Engineer: The target is a DUF3662 domain-containing protein from Actinomyces: MAPLWNSRKPGPSTGSPTRGKDVEAIEILTRIKELMDTGARRTSSGKYLVPDTYTVHLLPADYSRFVSWGLDAMRAELASAAQEAVAEQGYQTTTRVTVDLVPDSEIHSIFGAFEVVPTFTEPHRGAIITVHVHGTTSAERYALPFTPVTIGRRTGADIVVPDTAVSSRHLRLTTTPQGLVVEDLGSTNGTRVNGRRLAQKSPLLLRQGDLVMIGEGTSITVTQAPLGAGGSL

The starting design is a 73-residue minibinder: FDNEIRIVVYRDLDGDLIMNIIILAGRDVREAHRLYLEVVREVRRRGIKSVPYLYKPGGIYYVVVTIRLARKQ

This is the structural model for those sequences.
Amino acid sequence: MAPLWNSRKPGPSTGSPTRGKDVEAIEILTRIKELMDTGARRTSSGKYLVPDTYTVHLLPADYSRFVSWGLDAMRAELASAAQEAVAEQGYQTTTRVTVDLVPDSEIHSIFGAFEVVPTFTEPHRGAIITVHVHGTTSAERYALPFTPVTIGRRTGADIVVPDTAVSSRHLRLTTTPQGLVVEDLGSTNGTRVNGRRLAQKSPLLLRQGDLVMIGEGTSITVTQAPLGAGGSL
Amino acid sequence: FDNEIRIVVYRDLDGDLIMNIIILAGRDVREAHRLYLEVVREVRRRGIKSVPYLYKPGGIYYVVVTIRLARKQ
Repeated sequence: MAPLWNSRKPGPSTGSPTRGKDVEAIEILTRIKELMDTGARRTSSGKYLVPDTYTVHLLPADYSRFVSWGLDAMRAELASAAQEAVAEQGYQTTTRVTVDLVPDSEIHSIFGAFEVVPTFTEPHRGAIITVHVHGTTSAERYALPFTPVTIGRRTGADIVVPDTAVSSRHLRLTTTPQGLVVEDLGSTNGTRVNGRRLAQKSPLLLRQGDLVMIGEGTSITVTQAPLGAGGSL
Repeated sequence: FDNEIRIVVYRDLDGDLIMNIIILAGRDVREAHRLYLEVVREVRRRGIKSVPYLYKPGGIYYVVVTIRLARKQ
């Protein structure tokens, strides 16, 4: 069956002089594909993750026209076409691509007649780290939340380690669409990643299996990277 | 805008220096989209060649601006 935008009929004119022309579905799809390509991020597994959710802000008149043609069908066809583009480029998404259309009377000043807002849905699972403090008999595993996590010696940190050479707020771990990022927060004794010193204010994207060393032998291993869309092994 | 802003600068997998400007947008999708569009306007005004995106971990929206600071050769 032909896509809905391929069978679209011209709408009636209002008869007044107008500067705008009606927004067409192909223009929307073109913009979605542009945002998809520019939003592509290589993950720590090496594959490219793209935004999975696209919200189209339309002037009310354009929105009403799409409603009259069949809003649910239009959303589904745009999402299907975007999903095909994901497959054609070998991209990944966290979830199936969705497209939504919303009315917005205040968009006309940025990109003309409509705007598209791209969103990354969070990974299915956050990273798993293993923390071992030198001189202890066991390591602790943590399933990280999607919010930033601090590691340090004092109870103000999210993960507290009993290592006197670890600063009170030593480092931060942040889950991003690309993966887990580590940042040294200005520690006294520094942070090493796979044997190399991490400069302060120089966060690093970690890979599964990476080893972070702090203090007098506190180790943090990325046991599993954040789980990406639909196929990560 | 009055939102909390975090700046994260890191090296990506190719060794390039990347800045993420992370702006807390909250839980309300309409306010998050409004902030997104204001951020797009500001990025364009400054001549920054970046296309912002939303990220919503745990139902909390963040507007993220990714800027490549330098390409390492």

Where do they meet?

Analyst: The binder's first helix lies against target H57, F111 and V117. Its third strand pairs with the target backbone at P118 and F120, while its first strand and the following loop reach target P203, L205 and R207. Every structure and binding outcome here comes from computation rather than experiment.

Engineer: Binder N20, on the second strand, has no steady contact. H33, on the helix, touches target T55, H57 and V117, hydrogen bonding to H57. Would binding be better or worse after N20L and H33Q?

Analyst: Better, by prediction, so this variant becomes the current lead. L20 settles against target T176 and Q178, and Q33 adds a hydrogen bond to T55 while keeping the old contacts. Either the new packing or the flexible amide could be responsible.

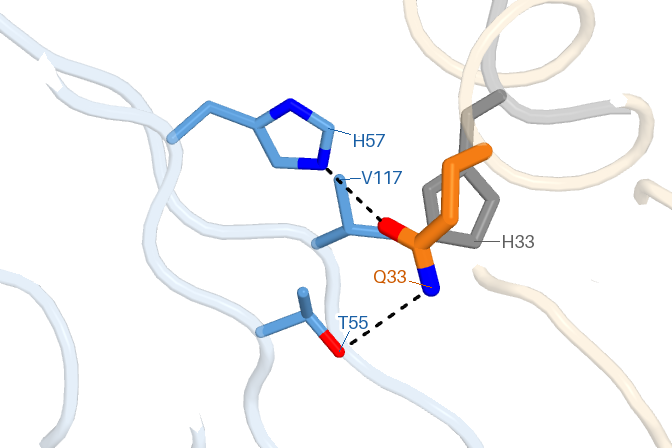
H33Q beside target T55, H57 and V117, with the old side chain gray, the new one orange and target residues blue. In every panel, a dashed line is a polar contact in that particular model; only those that persist from model to model count as bonds in the text.

Engineer: Binder V9, on the first strand, grazes target P203. Y55, on the third, lies against E122, F146 and P177 and hydrogen bonds to E122. Would V9A with Y55R bind weaker than the current lead, or stronger?

Analyst: Much weaker, the prediction says. R55 forms a salt bridge with target E122 and bonds to the T175 backbone, but leaves F146 and P177. Polar links may be a poor substitute for ring packing, though V9A could also hurt.

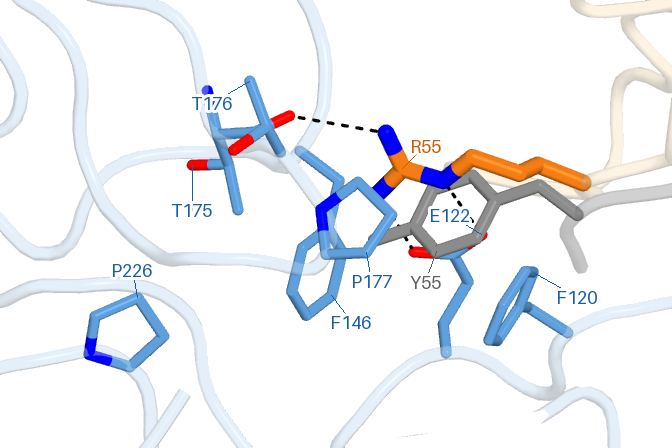
Y55R among target E122, F146, T175 and P177.

Engineer: On the binder's first strand, V8 touches target T176, and R11 pairs its backbone with P203 and L205. Say we introduce V8M and R11H. Gain, loss, or no real change?

Analyst: A large predicted loss. H11 keeps the pairing, while M8 shifts to target V181. Binder Y10 loses V181, and binder R6 loses its bond to the F146 backbone. The longer methionine may crowd its neighbors, but neither mutation is isolated.

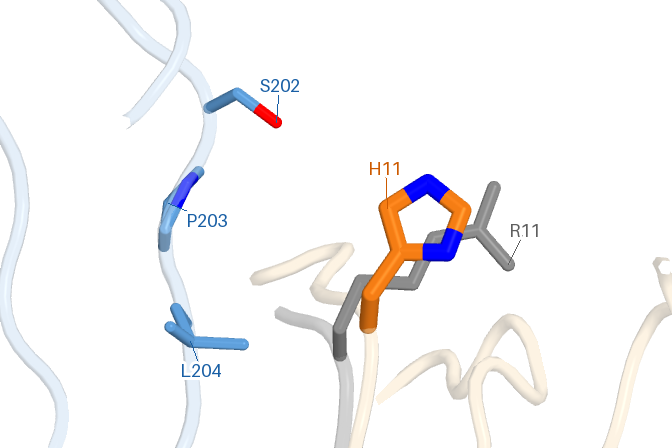
R11H beside target S202, P203 and L204.

Engineer: Binder Y10, on the first strand, rests on target V181, P203 and L205. L54, on the third, touches V117 and T119 and pairs with the P118 and F120 backbone. Is Y10F with L54Y an upgrade?

Analyst: No, a steep predicted downgrade. The binder cannot be placed reliably on the target, so there are no contacts to explain it.

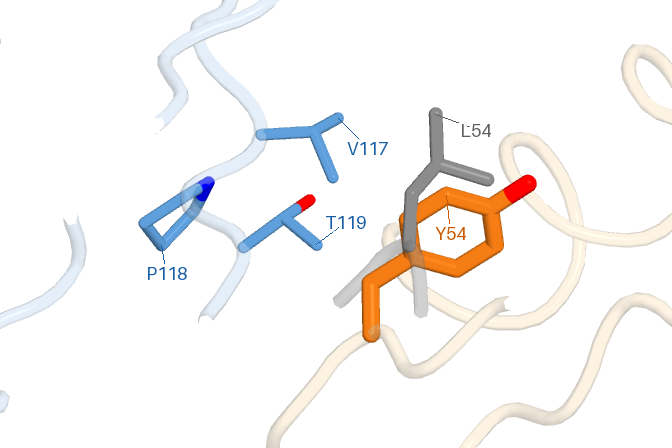
L54Y with target V117, P118 and T119.

Engineer: Take Y10F again, now with G58A. Binder G58, in a loop, bonds backbone to backbone with target E122. Where does this variant stand against the current lead?

Analyst: About level in predicted binding, so the lead stays. F10 retains the tyrosine's partners and adds target Q178, and A58 keeps the backbone bond. The hydroxyl looks dispensable, which points to L54Y as the previous variant's problem.

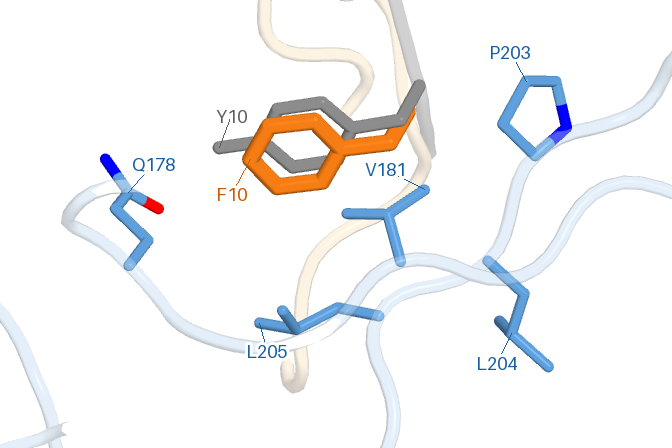
Y10F among target Q178, V181, P203 and L205.

Engineer: Binder loop residue L13 touches target L205 and R207. P57, ending the third strand, has a backbone hydrogen bond to R125. Better or worse after L13D and P57Y?

Analyst: Better, as modelled, and both mutations join the current lead. D13 forms a salt bridge with target R207. Y57 spreads over E122, R125, G126 and F146 and bonds to the L144 backbone. Charge pairing and broader coverage are both plausible reasons.

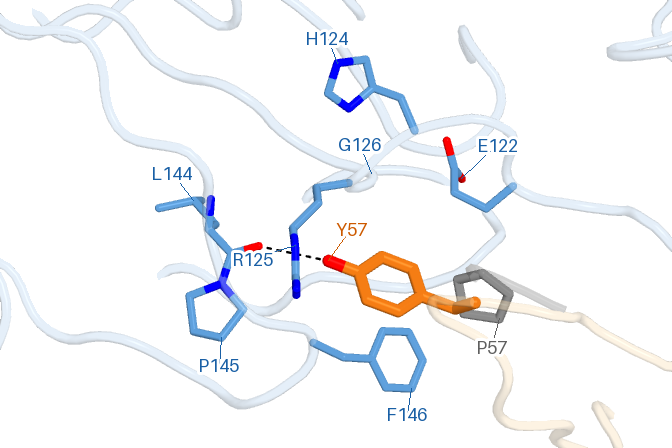
P57Y among target E122, R125, G126, L144 and F146.

Engineer: Binder L20 touches target T176 and Q178, while Y55 now contacts F120, E122, F146, P177 and L227. Would L20M with Y55G bind weaker or stronger?

Analyst: Far weaker is the expectation. M20 holds only target Q178, and G55 merely brushes F120. Removing the ring probably leaves a largely hydrophobic pocket empty, and glycine may also loosen the strand.

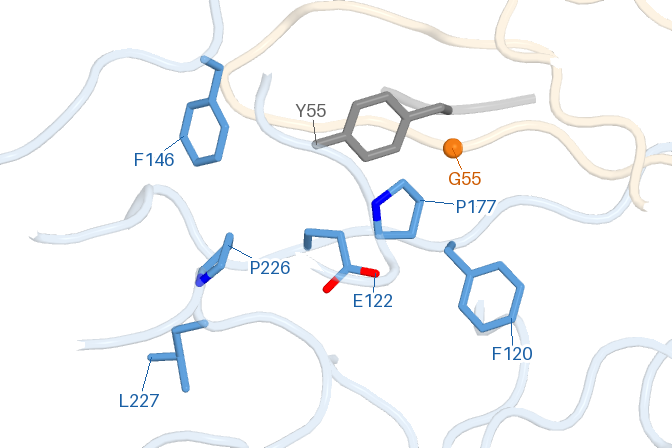
Y55G among target F120, E122, F146, P177 and L227.

Engineer: Say we make L54E and Y55I, replacing the binder's leucine over target V117 and T119 and that same tyrosine. Gain, loss, or no real change?

Analyst: A heavy computed loss. E54 keeps its contacts and adds a hydrogen bond to target T119, but I55 reaches only F120 and P177. An underfilled pocket, a charge beside nonpolar V117, or both could explain it.

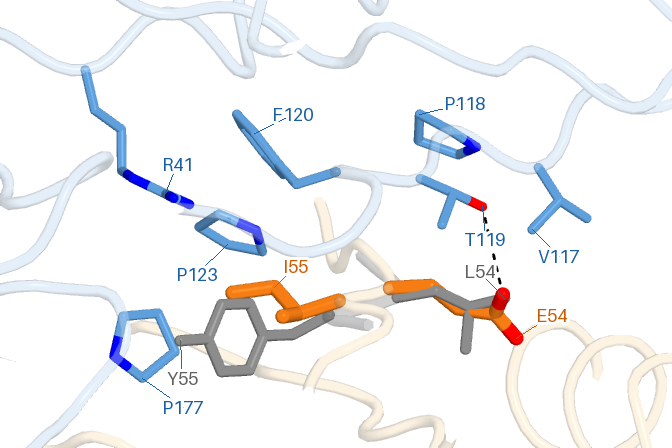
Y55I and L54E near target V117, T119, F120 and P177.

Engineer: Binder Q33 hydrogen bonds to target T55 and H57, and Y62, on the fourth strand, leans on F146. Is Q33L with Y62L an upgrade?

Analyst: No, a predicted downgrade. L62 still meets target F146, and L33 touches T55 and V117, but the hydrogen bonds and its H57 contact are gone. That suggests this patch prefers a polar partner, although shrinking Y62 may contribute.

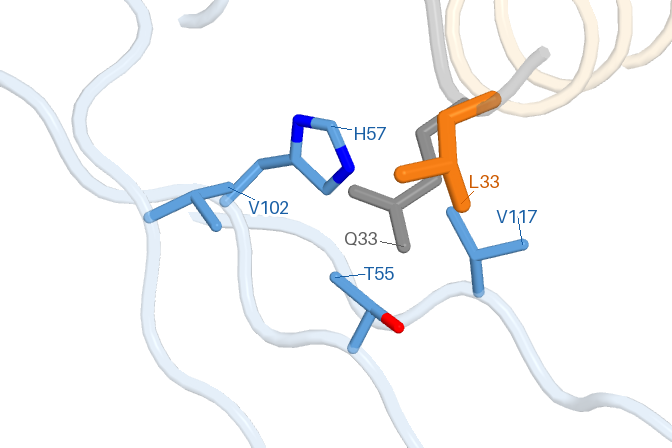
Q33L beside target T55, H57, V102 and V117.

Engineer: Binder D12, ending the first strand, touches target L205, and L20 still sits on T176 and Q178. Where does D12N with L20M stand?

Analyst: Roughly level with the current lead in the prediction, and neither mutation is kept. N12 hardly reaches target L205, while M20 retains the leucine's partners. Since methionine seems acceptable here, Y55G probably drives the loss when paired with it.

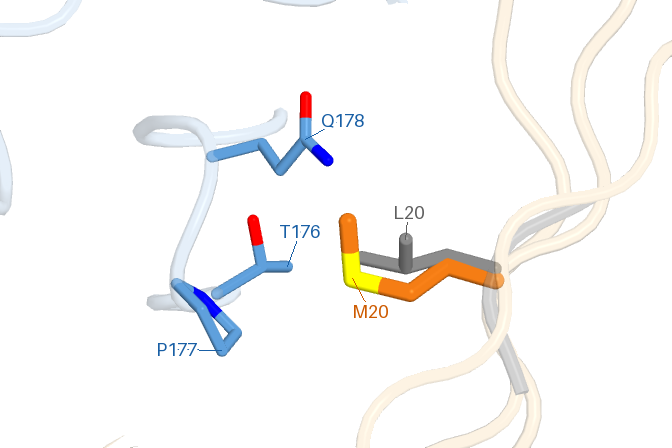
L20M beside target T176, P177 and Q178.

Engineer: Back to binder V8, on target T176, and binder L54, on V117 and T119. Would binding be better or worse after V8N and L54F?

Analyst: Much worse, as computed. N8 only skims target V181 and P203. F54 keeps the side-chain contacts but loses the backbone bond to P118. As may happen with tyrosine, a ring could disturb the strand pairing, though losing the valine's packing is another candidate.

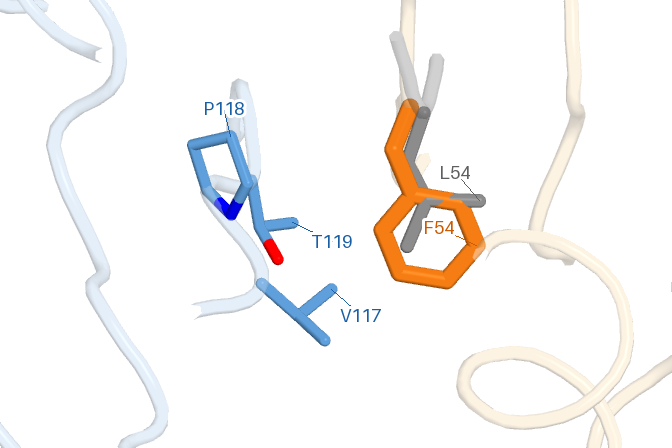
L54F near target V117, P118 and T119, with the old binder laid onto the new pose.

Engineer: Binder D12 contacts target L205, and D13 has its salt bridge to R207. Would D12E with D13L bind weaker or stronger?

Analyst: Probably neither; predicted binding is roughly equal, and the lead is unchanged. E12 grazes target L204 and L205, and L13 rests on L204. Losing the salt bridge apparently costs little, which suggests P57Y accounts for more of the earlier gain than L13D.

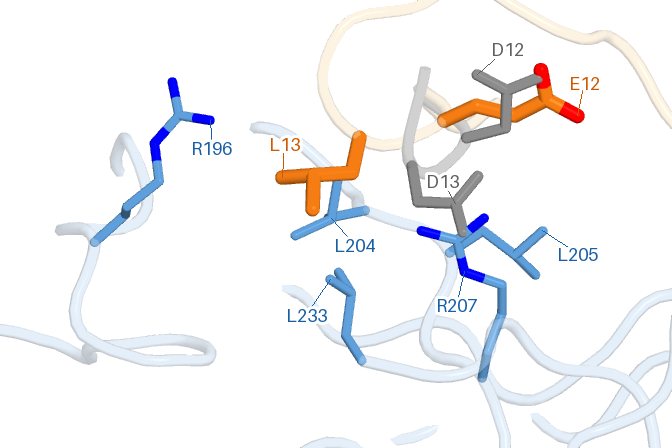
D13L and D12E near target L204, L205 and R207.

Engineer: Binder Y36, on the helix, covers target V117 and P118, sharing V117 with binder L54. Say we introduce Y36L and L54M. Gain, loss, or no real change?

Analyst: A predicted loss. M54 preserves the leucine's contacts, whereas L36 keeps target V117 but falls short of P118. The tyrosine's reach may matter, though a cost from the more flexible methionine cannot be excluded.

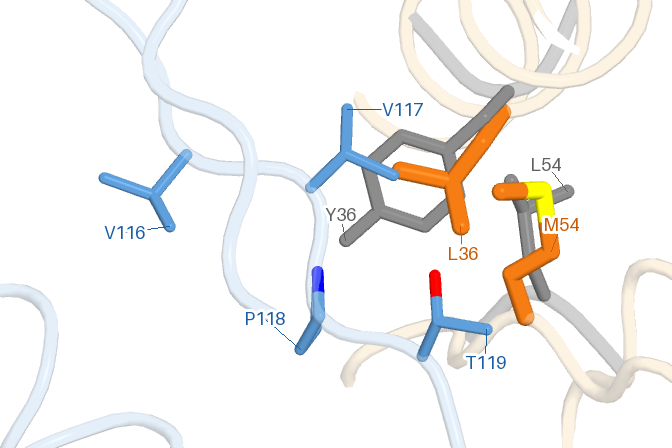
L54M and Y36L beside target V116, V117, P118 and T119.

Engineer: Is D13K with Y36T an upgrade? It replaces the binder's aspartate facing target R207 and the same ring over V117 and P118.

Analyst: No, it is modelled as a downgrade. K13 lies against target R207 with no salt bridge, and T36 touches only V117. Both replacements of Y36 give up P118, which supports a role for the ring, but putting lysine beside arginine may hurt too.

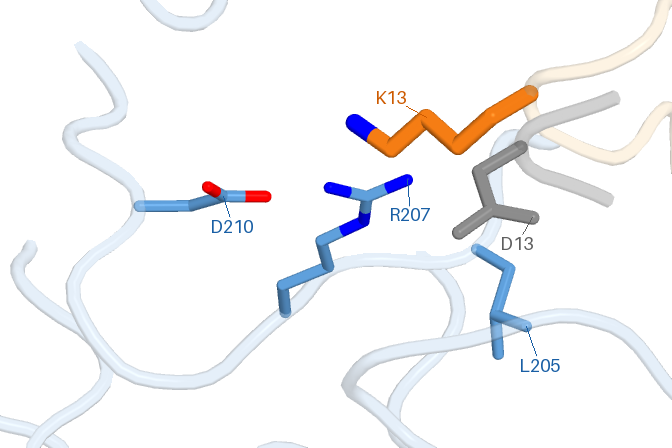
D13K near target L205, R207 and D210.

Engineer: Binder R6, on the first strand, bonds to the backbone of target F146 and T175 and leans on F146. L54 remains over V117 and T119. Where does R6S with L54Q stand?

Analyst: Behind the current lead in predicted binding. S6 loses those links and just brushes target P148. Q54 keeps the strand pairing and adds a hydrogen bond to T119. Serine is probably too short to replace arginine, and glutamine may suit V117 less well than leucine does.

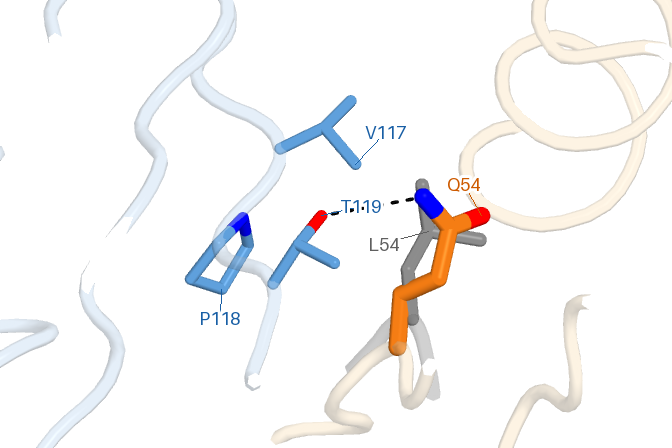
L54Q beside target V117, P118 and T119.

Engineer: Which design comes out best overall?

Analyst: The one carrying L13D, N20L, H33Q and P57Y. It is predicted to bind far better than the start, with a confidently modelled interface: FDNEIRIVVYRDDDGDLIMLIIILAGRDVREAQRLYLEVVREVRRRGIKSVPYLYKYGGIYYVVVTIRLARKQ

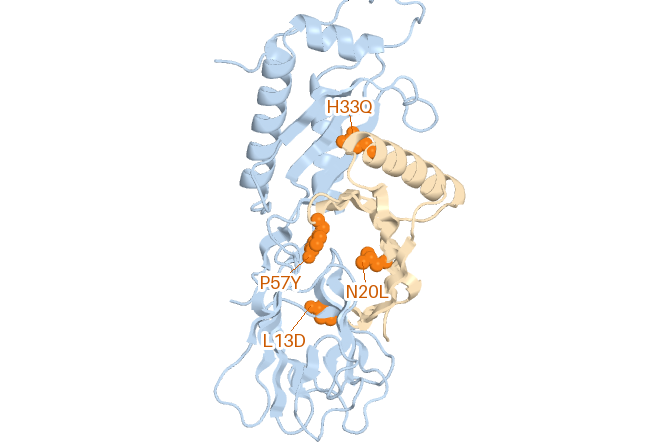
The whole final complex, with the target pale blue, the binder pale orange and side chains that differ from the start as orange spheres.

Engineer: What does this target want from a binder?

Analyst: Every variant changes two residues, so individual roles are inferred. The predictions favor a binder strand paired with the target backbone from P118 to E122, carrying leucine at 54 over V117 and tyrosines at 55 and 57 around F146. On the binder's helix, they favor a hydrogen-bonding glutamine at 33 facing target T55 and H57, and an aromatic at 36 reaching P118. Elsewhere on the binder, they favor arginine at 6 to reach the target backbone, a compact valine at 8, and leucine or methionine at 20 against target T176 and Q178.

Binder positions 12 and 13 look more tolerant, and 10 accepts tyrosine or phenylalanine. The predictions disfavor variants that remove the ring at 55 or 36, put a ring or a charge at 54, or make 8 longer or polar. An added hydrogen bond or salt bridge does not appear to make up for lost packing at these positions.